# Mutating a nanobody against a STAS domain-containing protein

The starting design was a 120-residue nanobody set against a STAS domain-containing protein from Gammaproteobacteria. All structures and binding effects here were predicted by computation, not measured.

Target sequence: MSSLAEIRHEGAFRFTLQGDMSFASARSLLQQSQVLFPVGGDFSLDLSAVQHSDSAGVALLLEWLAAAQAGGGRLEITGLPASMRAIAGVCNLQELLPLDEEE

Starting nanobody: QVQLQESGGGLVQAGGSLRLSCAASGSLSSFNYLGWYRQAPGKEREQVAGIRRGGLTLYADSVKGRFTISRDNDTVYLQMNSLKPEDTAVYYCAAFSGIPFSYRPKDKYWGQGTQVTVSS

Backbone model:
């Protein structure tokens, strides 16, 4: 296991991310998402297995959410790490994250 | 701009098969995601299957193992086997270009729909 972070397809339209969402992993995660994510459709990403995150991780998440919104699809985030929630709070970006999904 | 048109719907008995086609007015090779959706009366539209440019296929749990999505340059297909009455719906295809960092509202296209009715 040499990867700092991995996106896995868990079946249906569900994905998980394991490892770091950080400056060190952001390029790799972006590249993986470009192969895996069905942008334009509806899909979910579970972040509960994220071990470390920083502001690059938050920026990457926001990029994915923006791509989904532009395509008219929906990206549902579950298991948002406390560290990402905290970074968003400090940067006044809380309303851009899907912390509470209104149906 | 591309226009999409579904065909292949109809009435079929439970356990039967149908093959849906979605013909595009132009090439689909520039589209990063192609999908099939369905909407039954009184229900919200749901995503049934999708295929990425690189070949990754995705299926809702309710159809996995029974439905197969595929594509060529100008057509998307949905092979539906072992059909159940619960599969009764209008089926729509959709195409999304999904060019990274170039997100525009006109990058997603829908077909008009084709009715699939599965009788018991």
């Amino acid at each position: 296991m040499s990867s700092l972070a991995e996106i896995r397809h868990e079946g249906a339209f569900r994905f998980t991310l394991q490892g770091d969402m950080s400056f060190a992993s952001a390029r790799s995660l972006l590249q993986q998402s470009q192969v895996l994510f069905p942008v334009g459709g509806d899909f979910s990403l579970d972040l509960s297995a994220v071990q470390h995150s920083d502001s690059a991780g938050v920026a990457l998440l926001l990029e994915w959410l923006a791509a989904a919104q532009a395509g008219g699809g929906r990206l549902e985030i579950t298991g948002l790490p406390a560290s990402m929630r905290a970074i968003a709070g400090v940067c006044n970006l809380q309303e851009l994250l899907p912390l509470d999904e209104e149906e | 701009q591309v226009q999409l048109q579904e065909s292949g719907g109809g009435l079929v008995q439970a356990g039967g098969s149908l093959r849906l086609s979605c013909a595009a007015s132009g090439s689909l090779s520039s589209f990063n995601y192609l999908g099939w959706y369905r909407q039954a009366p009184g229900k919200e539209r749901e995503q049934v299957a999708g295929i990425r440019r690189g070949g990754l296929t995705l299926y809702a749990d309710s159809v996995k193992g029974r439905f197969t999505i595929s594509r060529d340059n100008d057509t998307v297909y949905l092979q539906m086997n072992s059909l159940k009455p619960e599969d009764t719906a209008v089926y729509y295809c959709a195409a999304f270009s999904g060019i990274p960092f170039s997100y525009r509202p006109k990058d997603k296209y829908w077909g008009q729909g084709t009715q699939v009715t599965v009788s018991s």

Numbering runs sequentially along each chain, not by an antibody scheme.

The binder sat over the target's Phe37–Gly41 loop, with Tyr33 of CDR1 resting on it. In CDR2, Arg52 hydrogen-bonded to the target backbone, and Leu58 lay in a largely nonpolar patch around target Phe13. CDR3 reached the target helix bearing Glu63, while framework Asp61 formed a salt bridge with target Arg14. Each trial mutated the best design so far, called the parent.

## Trial 1: Leu56Tyr

Carrying Leu56Tyr, the binder was predicted to bind about as strongly as the parent, which was retained. Tyrosine kept leucine's contact with target Leu36 and added packing and a hydrogen bond to His9. Lost contacts with target Val39 and Gly40 may have offset this.

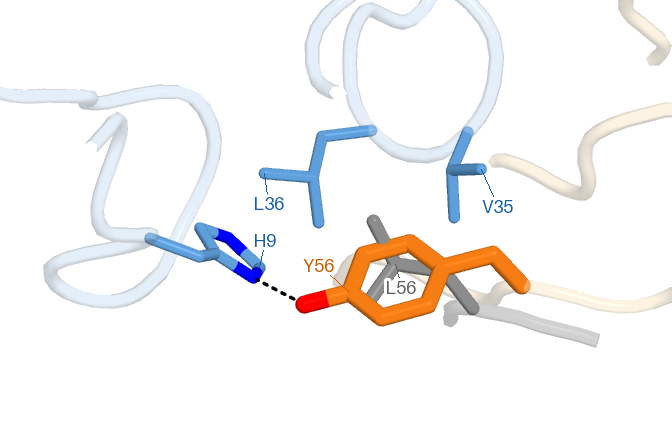
Leu56Tyr, with the old side chain gray, the new one orange, and target His9, Val35 and Leu36 blue. In every panel, a dashed line is a polar contact in that particular model; only those that persist from model to model count as bonds in the text.

## Trial 2: Tyr33Arg/Leu58Gly

With Tyr33Arg/Leu58Gly, predicted binding went sharply downward. Both original side chains had touched target Pro38, and the variant could not be placed reliably. Lost nonpolar packing was a plausible cause, though neither mutation could be singled out.

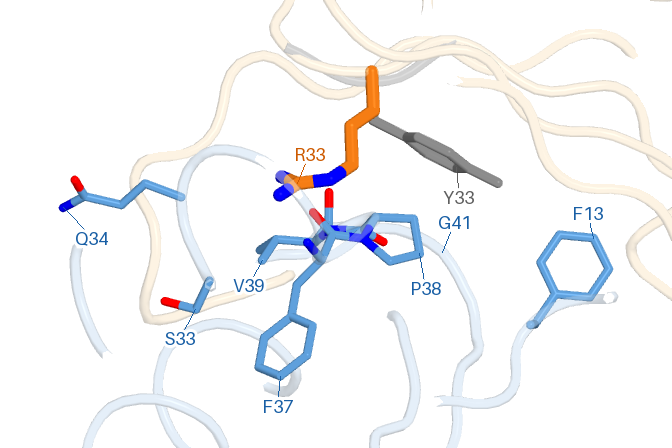
Tyr33Arg, with the variant laid onto the parent's pose, near target Phe13, Pro38 and Gly41.

## Trial 3: Leu58Gln

Leu58Gln gave what was expected to be a poorer binder than the parent. Glutamine still met target His9, Phe13 and Pro38 but lost Ala12 and Phe15. A polar amide probably suited this greasy patch less well than leucine's branched hydrocarbon.

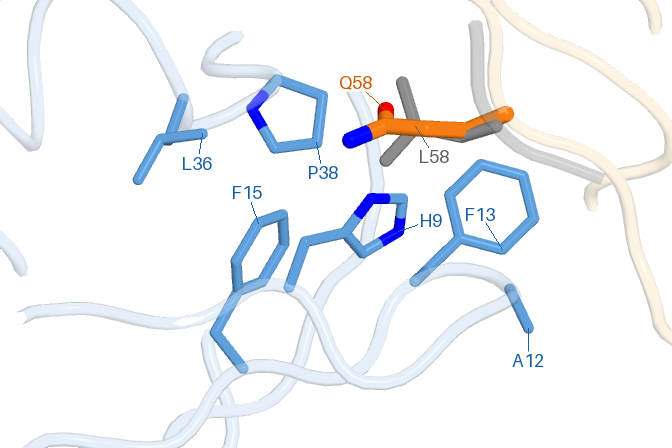
Leu58Gln among target His9, Ala12, Phe13, Phe15 and Pro38.

## Trial 4: Arg52Tyr

Arg52Tyr greatly decreased the binder's computed affinity. Arginine had hydrogen-bonded to the backbone of target Gln34 and Phe37, and no dependable pose emerged with tyrosine. Its bulky ring may have been unable to aim a donor at those backbone groups.

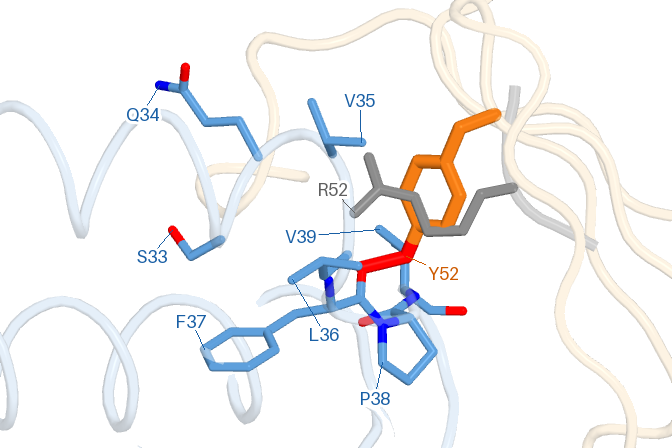
Arg52Tyr beside target Gln34, Leu36, Phe37 and Pro38.

## Trial 5: Leu56Tyr/Lys108Arg

The binder bearing Leu56Tyr/Lys108Arg was predicted to stick better than the parent, and both mutations were carried forward. Tyr56 again bonded to target His9, while Arg108 preserved lysine's hydrogen bond to the target Gly40 backbone. That bond had vanished with Leu56Tyr alone, so arginine may have let the tyrosine pay off.

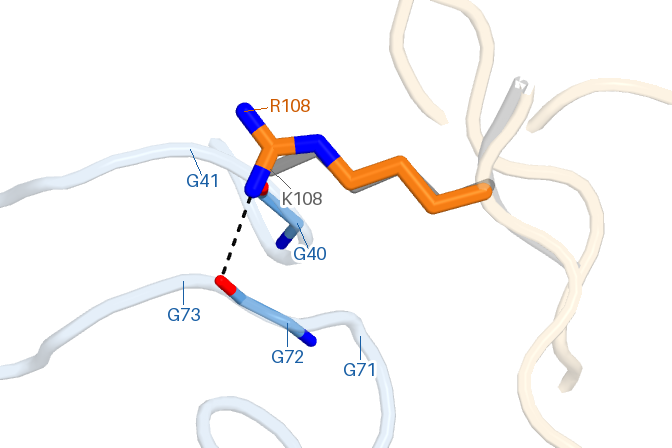
Lys108Arg near target Gly40, Gly41 and Gly71.

## Trial 6: Tyr33Met

Benchmarked against the parent, Tyr33Met ranked far lower for predicted binding. The variant's placement was uncertain. Flexible methionine was presumably a poor substitute for the flat ring that had covered target Pro38 and Gly41.

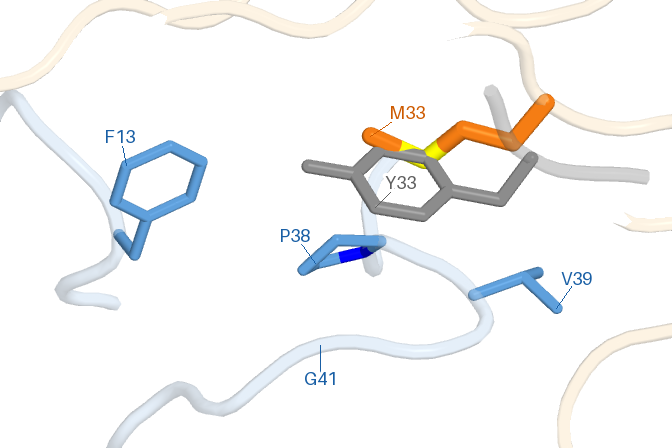
Tyr33Met beside target Pro38, Val39 and Gly41.

## Trial 7: Gly98Arg

Carrying Gly98Arg, the binder formed a stronger modelled interaction and became the parent. This CDR3 glycine had made no consistent contact, and arginine only grazed target Gln34. At target Gly40, binder Tyr37 gained packing while Arg108 lost its hydrogen bond. These contacts did not clearly explain the gain.

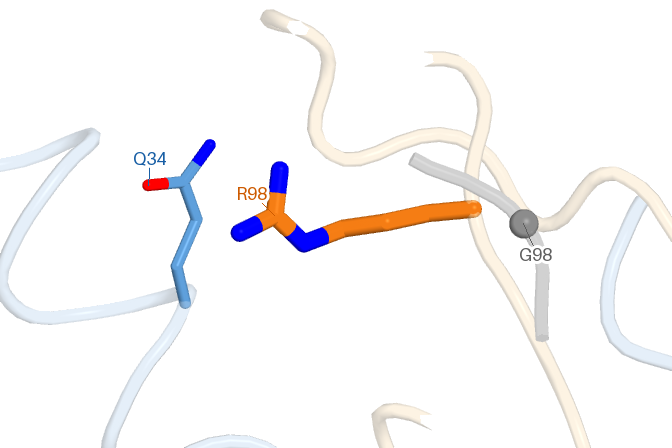
Gly98Arg near target Gln34, with the old binder laid onto the new pose.

## Trial 8: Tyr103Glu/Pro105Gly

For Tyr103Glu/Pro105Gly, the direction of predicted binding was steeply downward. Neither CDR3 position held a steady target contact in this parent or the variant, leaving no direct explanation. Exchanging an aromatic ring for a charge, and rigid proline for glycine, may have disturbed the loop.

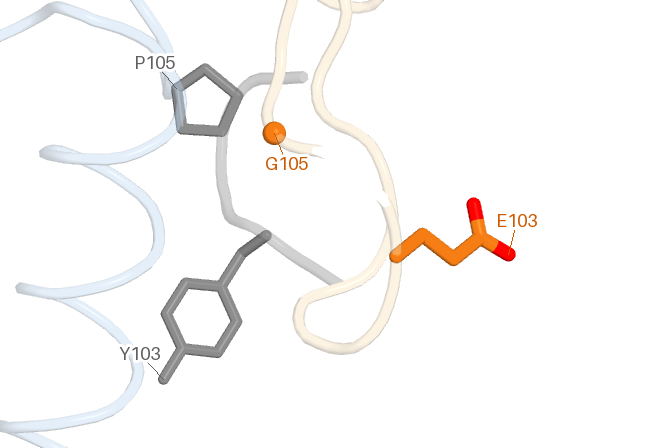
Tyr103Glu/Pro105Gly, with the old binder laid onto the new pose and no target residue close enough to draw.

## Trial 9: Arg52Ile/Tyr56Trp

Arg52Ile/Tyr56Trp was predicted to make a far poorer binder than the parent. No trustworthy pose was found. Isoleucine could not replace arginine's hydrogen bonds to the backbone of target Gln34, Val35 and Phe37, and tryptophan may have fitted badly against target His9. Either could have been responsible.

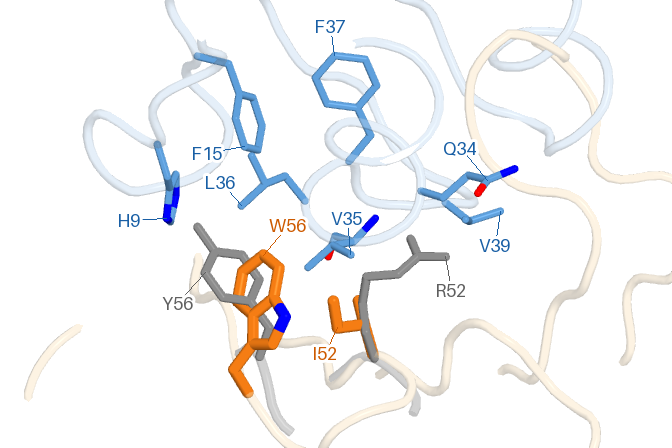
Arg52Ile/Tyr56Trp laid onto the parent's pose, near target His9, Gln34, Leu36 and Phe37.

## Trial 10: Tyr56His/Tyr103Asn

Together, Tyr56His/Tyr103Asn markedly decreased predicted affinity. The shorter histidine kept target Leu36 but no longer reached His9, while binder position 103 lacked stable contacts before and after. Losing His9 may have contributed, but the two mutations were not separated.

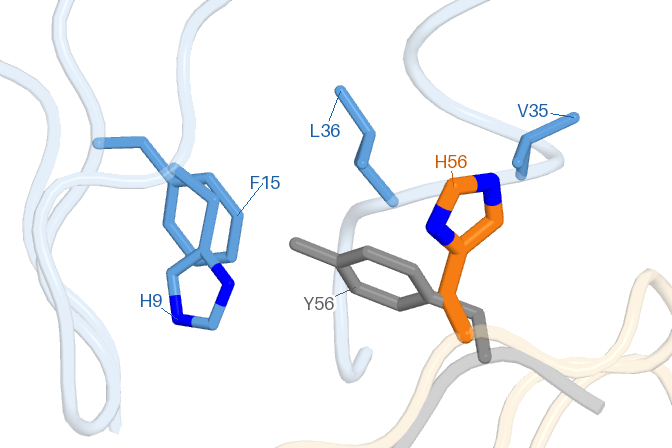
Tyr56His near target His9, Phe15 and Leu36.

## Trial 11: Pro105Lys

The binder bearing Pro105Lys was expected to stick less well than the parent. Neither residue engaged the target consistently, so contacts offered no explanation. Proline's restricted backbone may have helped shape CDR3.

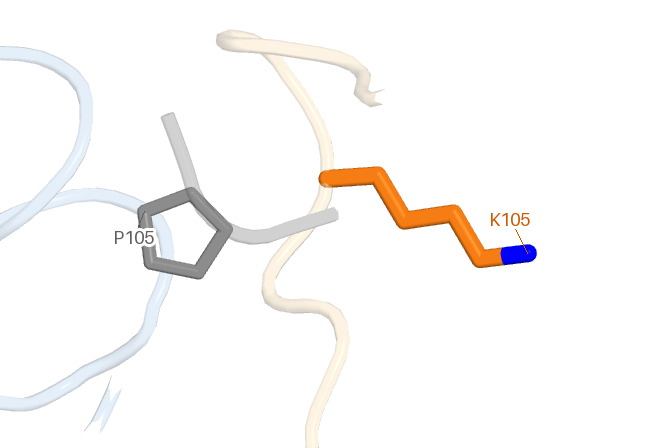
Pro105Lys, with the old binder overlaid on the new pose and no target residue near enough to show.

## Trial 12: Tyr56Leu

Against the parent, the reversion Tyr56Leu ranked far lower for computed binding. The pose shifted, and leucine held neither target His9 nor Leu36. The two residues had been about equivalent in the starting design, so tyrosine's value apparently depended on the mutations added since.

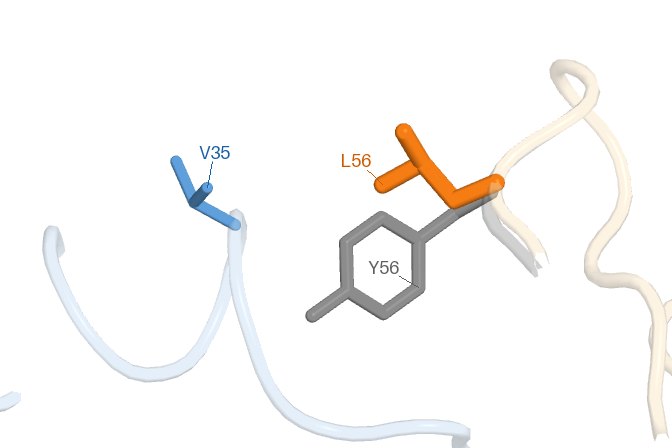
Tyr56Leu near target Val35, with the old binder laid onto the new pose.

## Trial 13: Arg52His

Carrying Arg52His, the binder formed a stronger predicted interaction than the parent, and the mutation was kept. Arginine had bonded to the backbone of target Gln34, Val35 and Phe37, whereas histidine bonded to that of Leu36 and Phe37. Binder Arg98 and Ser102 now engaged target Gln34, and binder Tyr103 met target Phe37. The compact ring may have made room for CDR3 while still gripping the backbone.

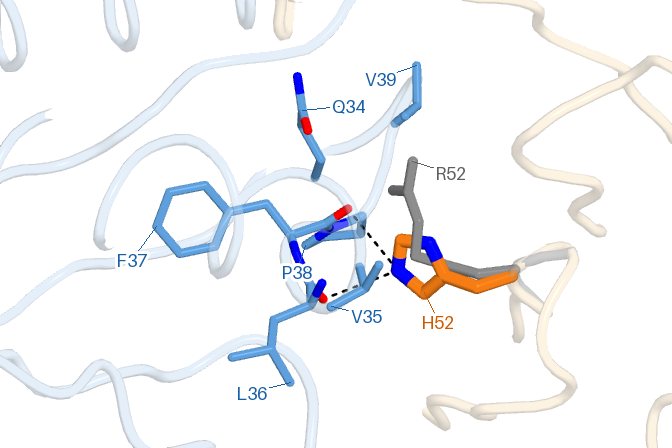
Arg52His beside target Gln34, Val35, Leu36 and Phe37.

## Trial 14: Leu58Phe

Leu58Phe sent predicted binding sharply downward. Leucine had nestled among target His9, Phe13, Phe15 and Pro38, and phenylalanine yielded no reliable pose. Taken with the glutamine result, this suggested that the patch selected for shape as well as hydrophobicity.

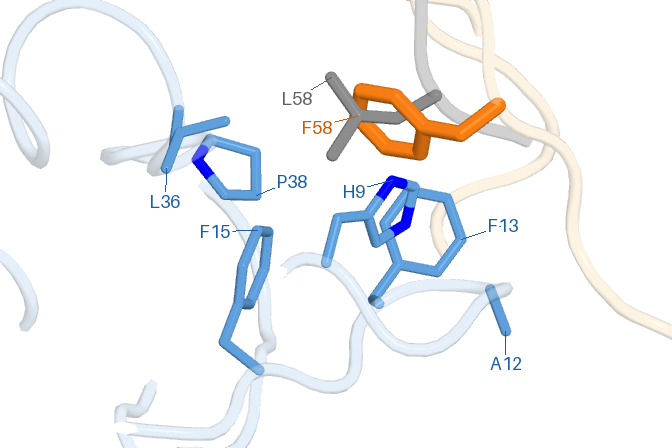
Leu58Phe among target His9, Phe13, Phe15 and Pro38.

## Trial 15: His52Pro

His52Pro produced a much poorer binder than the parent in the prediction. Proline still touched target Leu36, but the hydrogen bonds to the target backbone disappeared and the pose moved. Proline's lack of a donor probably mattered more than a new salt bridge between binder Arg98 and target Glu63.

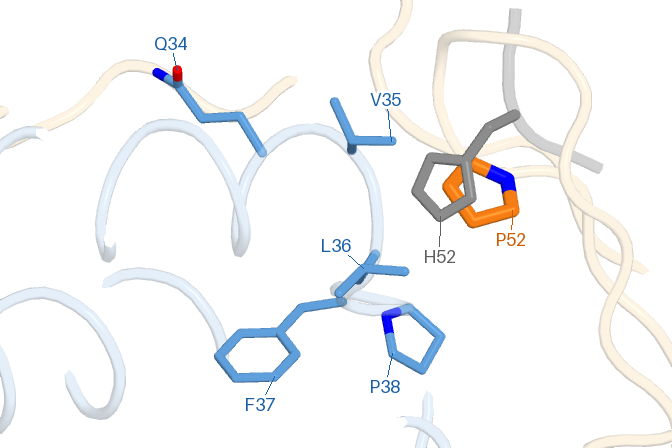
His52Pro beside target Val35, Leu36 and Phe37.

## Trial 16: Tyr33Gly/Arg104Asn

Tyr33Gly/Arg104Asn greatly decreased modelled affinity. Tyrosine had lain against target Pro38 and Val39, whereas glycine only brushed Val39. Asparagine lost arginine's salt bridge to target Glu63 and its contact with Ala67, and the binder shifted. This trial alone could not apportion the loss.

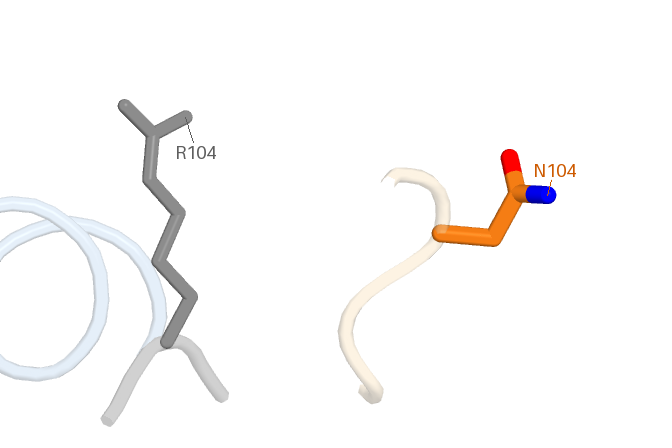
Arg104Asn, with the old binder laid onto the new pose and no target residue within drawing range.

## Trial 17: Phe96Tyr/Tyr103Leu

The binder bearing Phe96Tyr/Tyr103Leu was predicted to stick far worse than the parent. Binder position 96 kept target Val39 but traded Gly40 for Gly71. At position 103, leucine kept target Trp64 and Ala67 and gained Gln34, but lost Phe37 and the hydrogen bond to the Pro38 backbone. Either mutation may have loosened the hold on the target loop.

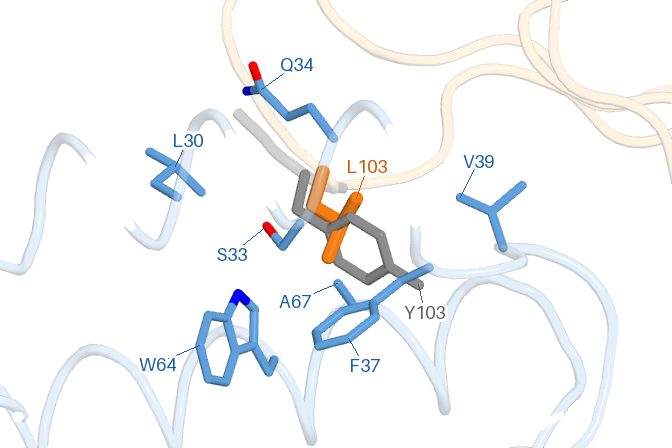
Tyr103Leu among target Gln34, Phe37, Trp64 and Ala67.

## Trial 18: Arg104Gly

Arg104Gly ranked about equally with the parent for predicted binding and was not adopted. Glycine gave up the salt bridge to target Glu63 and the packing against Ala67, and neighbouring CDR3 contacts also disappeared. The contacts did not explain this tolerance, but it pointed to Tyr33Gly as the likelier cause of the loss in trial 16.

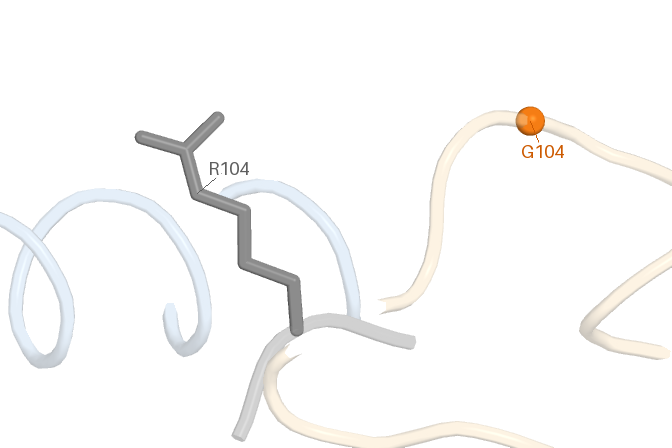
Arg104Gly, with the old binder overlaid on the new pose and no target residue close enough to show.

## The final design

The best design carried Arg52His/Tyr56/Arg98/Arg108 as its changed positions, from the mutations kept in trials 5, 7 and 13. It was predicted to bind far better than the start, with a confidently modelled interface.

Final nanobody: QVQLQESGGGLVQAGGSLRLSCAASGSLSSFNYLGWYRQAPGKEREQVAGIHRGGYTLYADSVKGRFTISRDNDTVYLQMNSLKPEDTAVYYCAAFSRIPFSYRPKDRYWGQGTQVTVSS

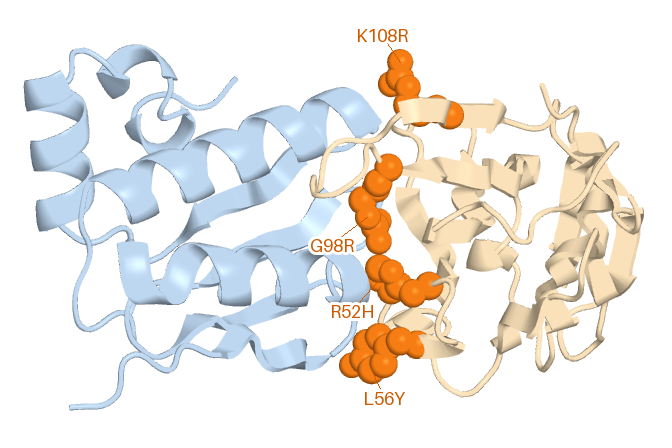
The final complex, with the target pale blue, the binder pale orange and side chains that differ from the start as orange spheres.

## What this target wants from a binder

The predictions favored a close fit around the target's Gln34–Gly41 stretch and the neighbouring His9, Phe13 and Phe15 patch. On the binder, that meant tyrosine's flat ring at 33, a compact hydrogen-bond donor at 52, where histidine did best, and leucine at 58. Once arginines occupied 98 and 108, the predictions also favored tyrosine at 56, long enough to bond to target His9. They supported keeping Pro105 and, on the weaker evidence of paired mutations, Phe96 and Tyr103.

The predictions argued against removing the ring at 33, placing tyrosine or proline at 52, and making 58 polar or bulkier. The salt bridge from binder Arg104 appeared dispensable, so well-shaped packing and hydrogen bonds to the target backbone looked more valuable than charge pairing with target Glu63.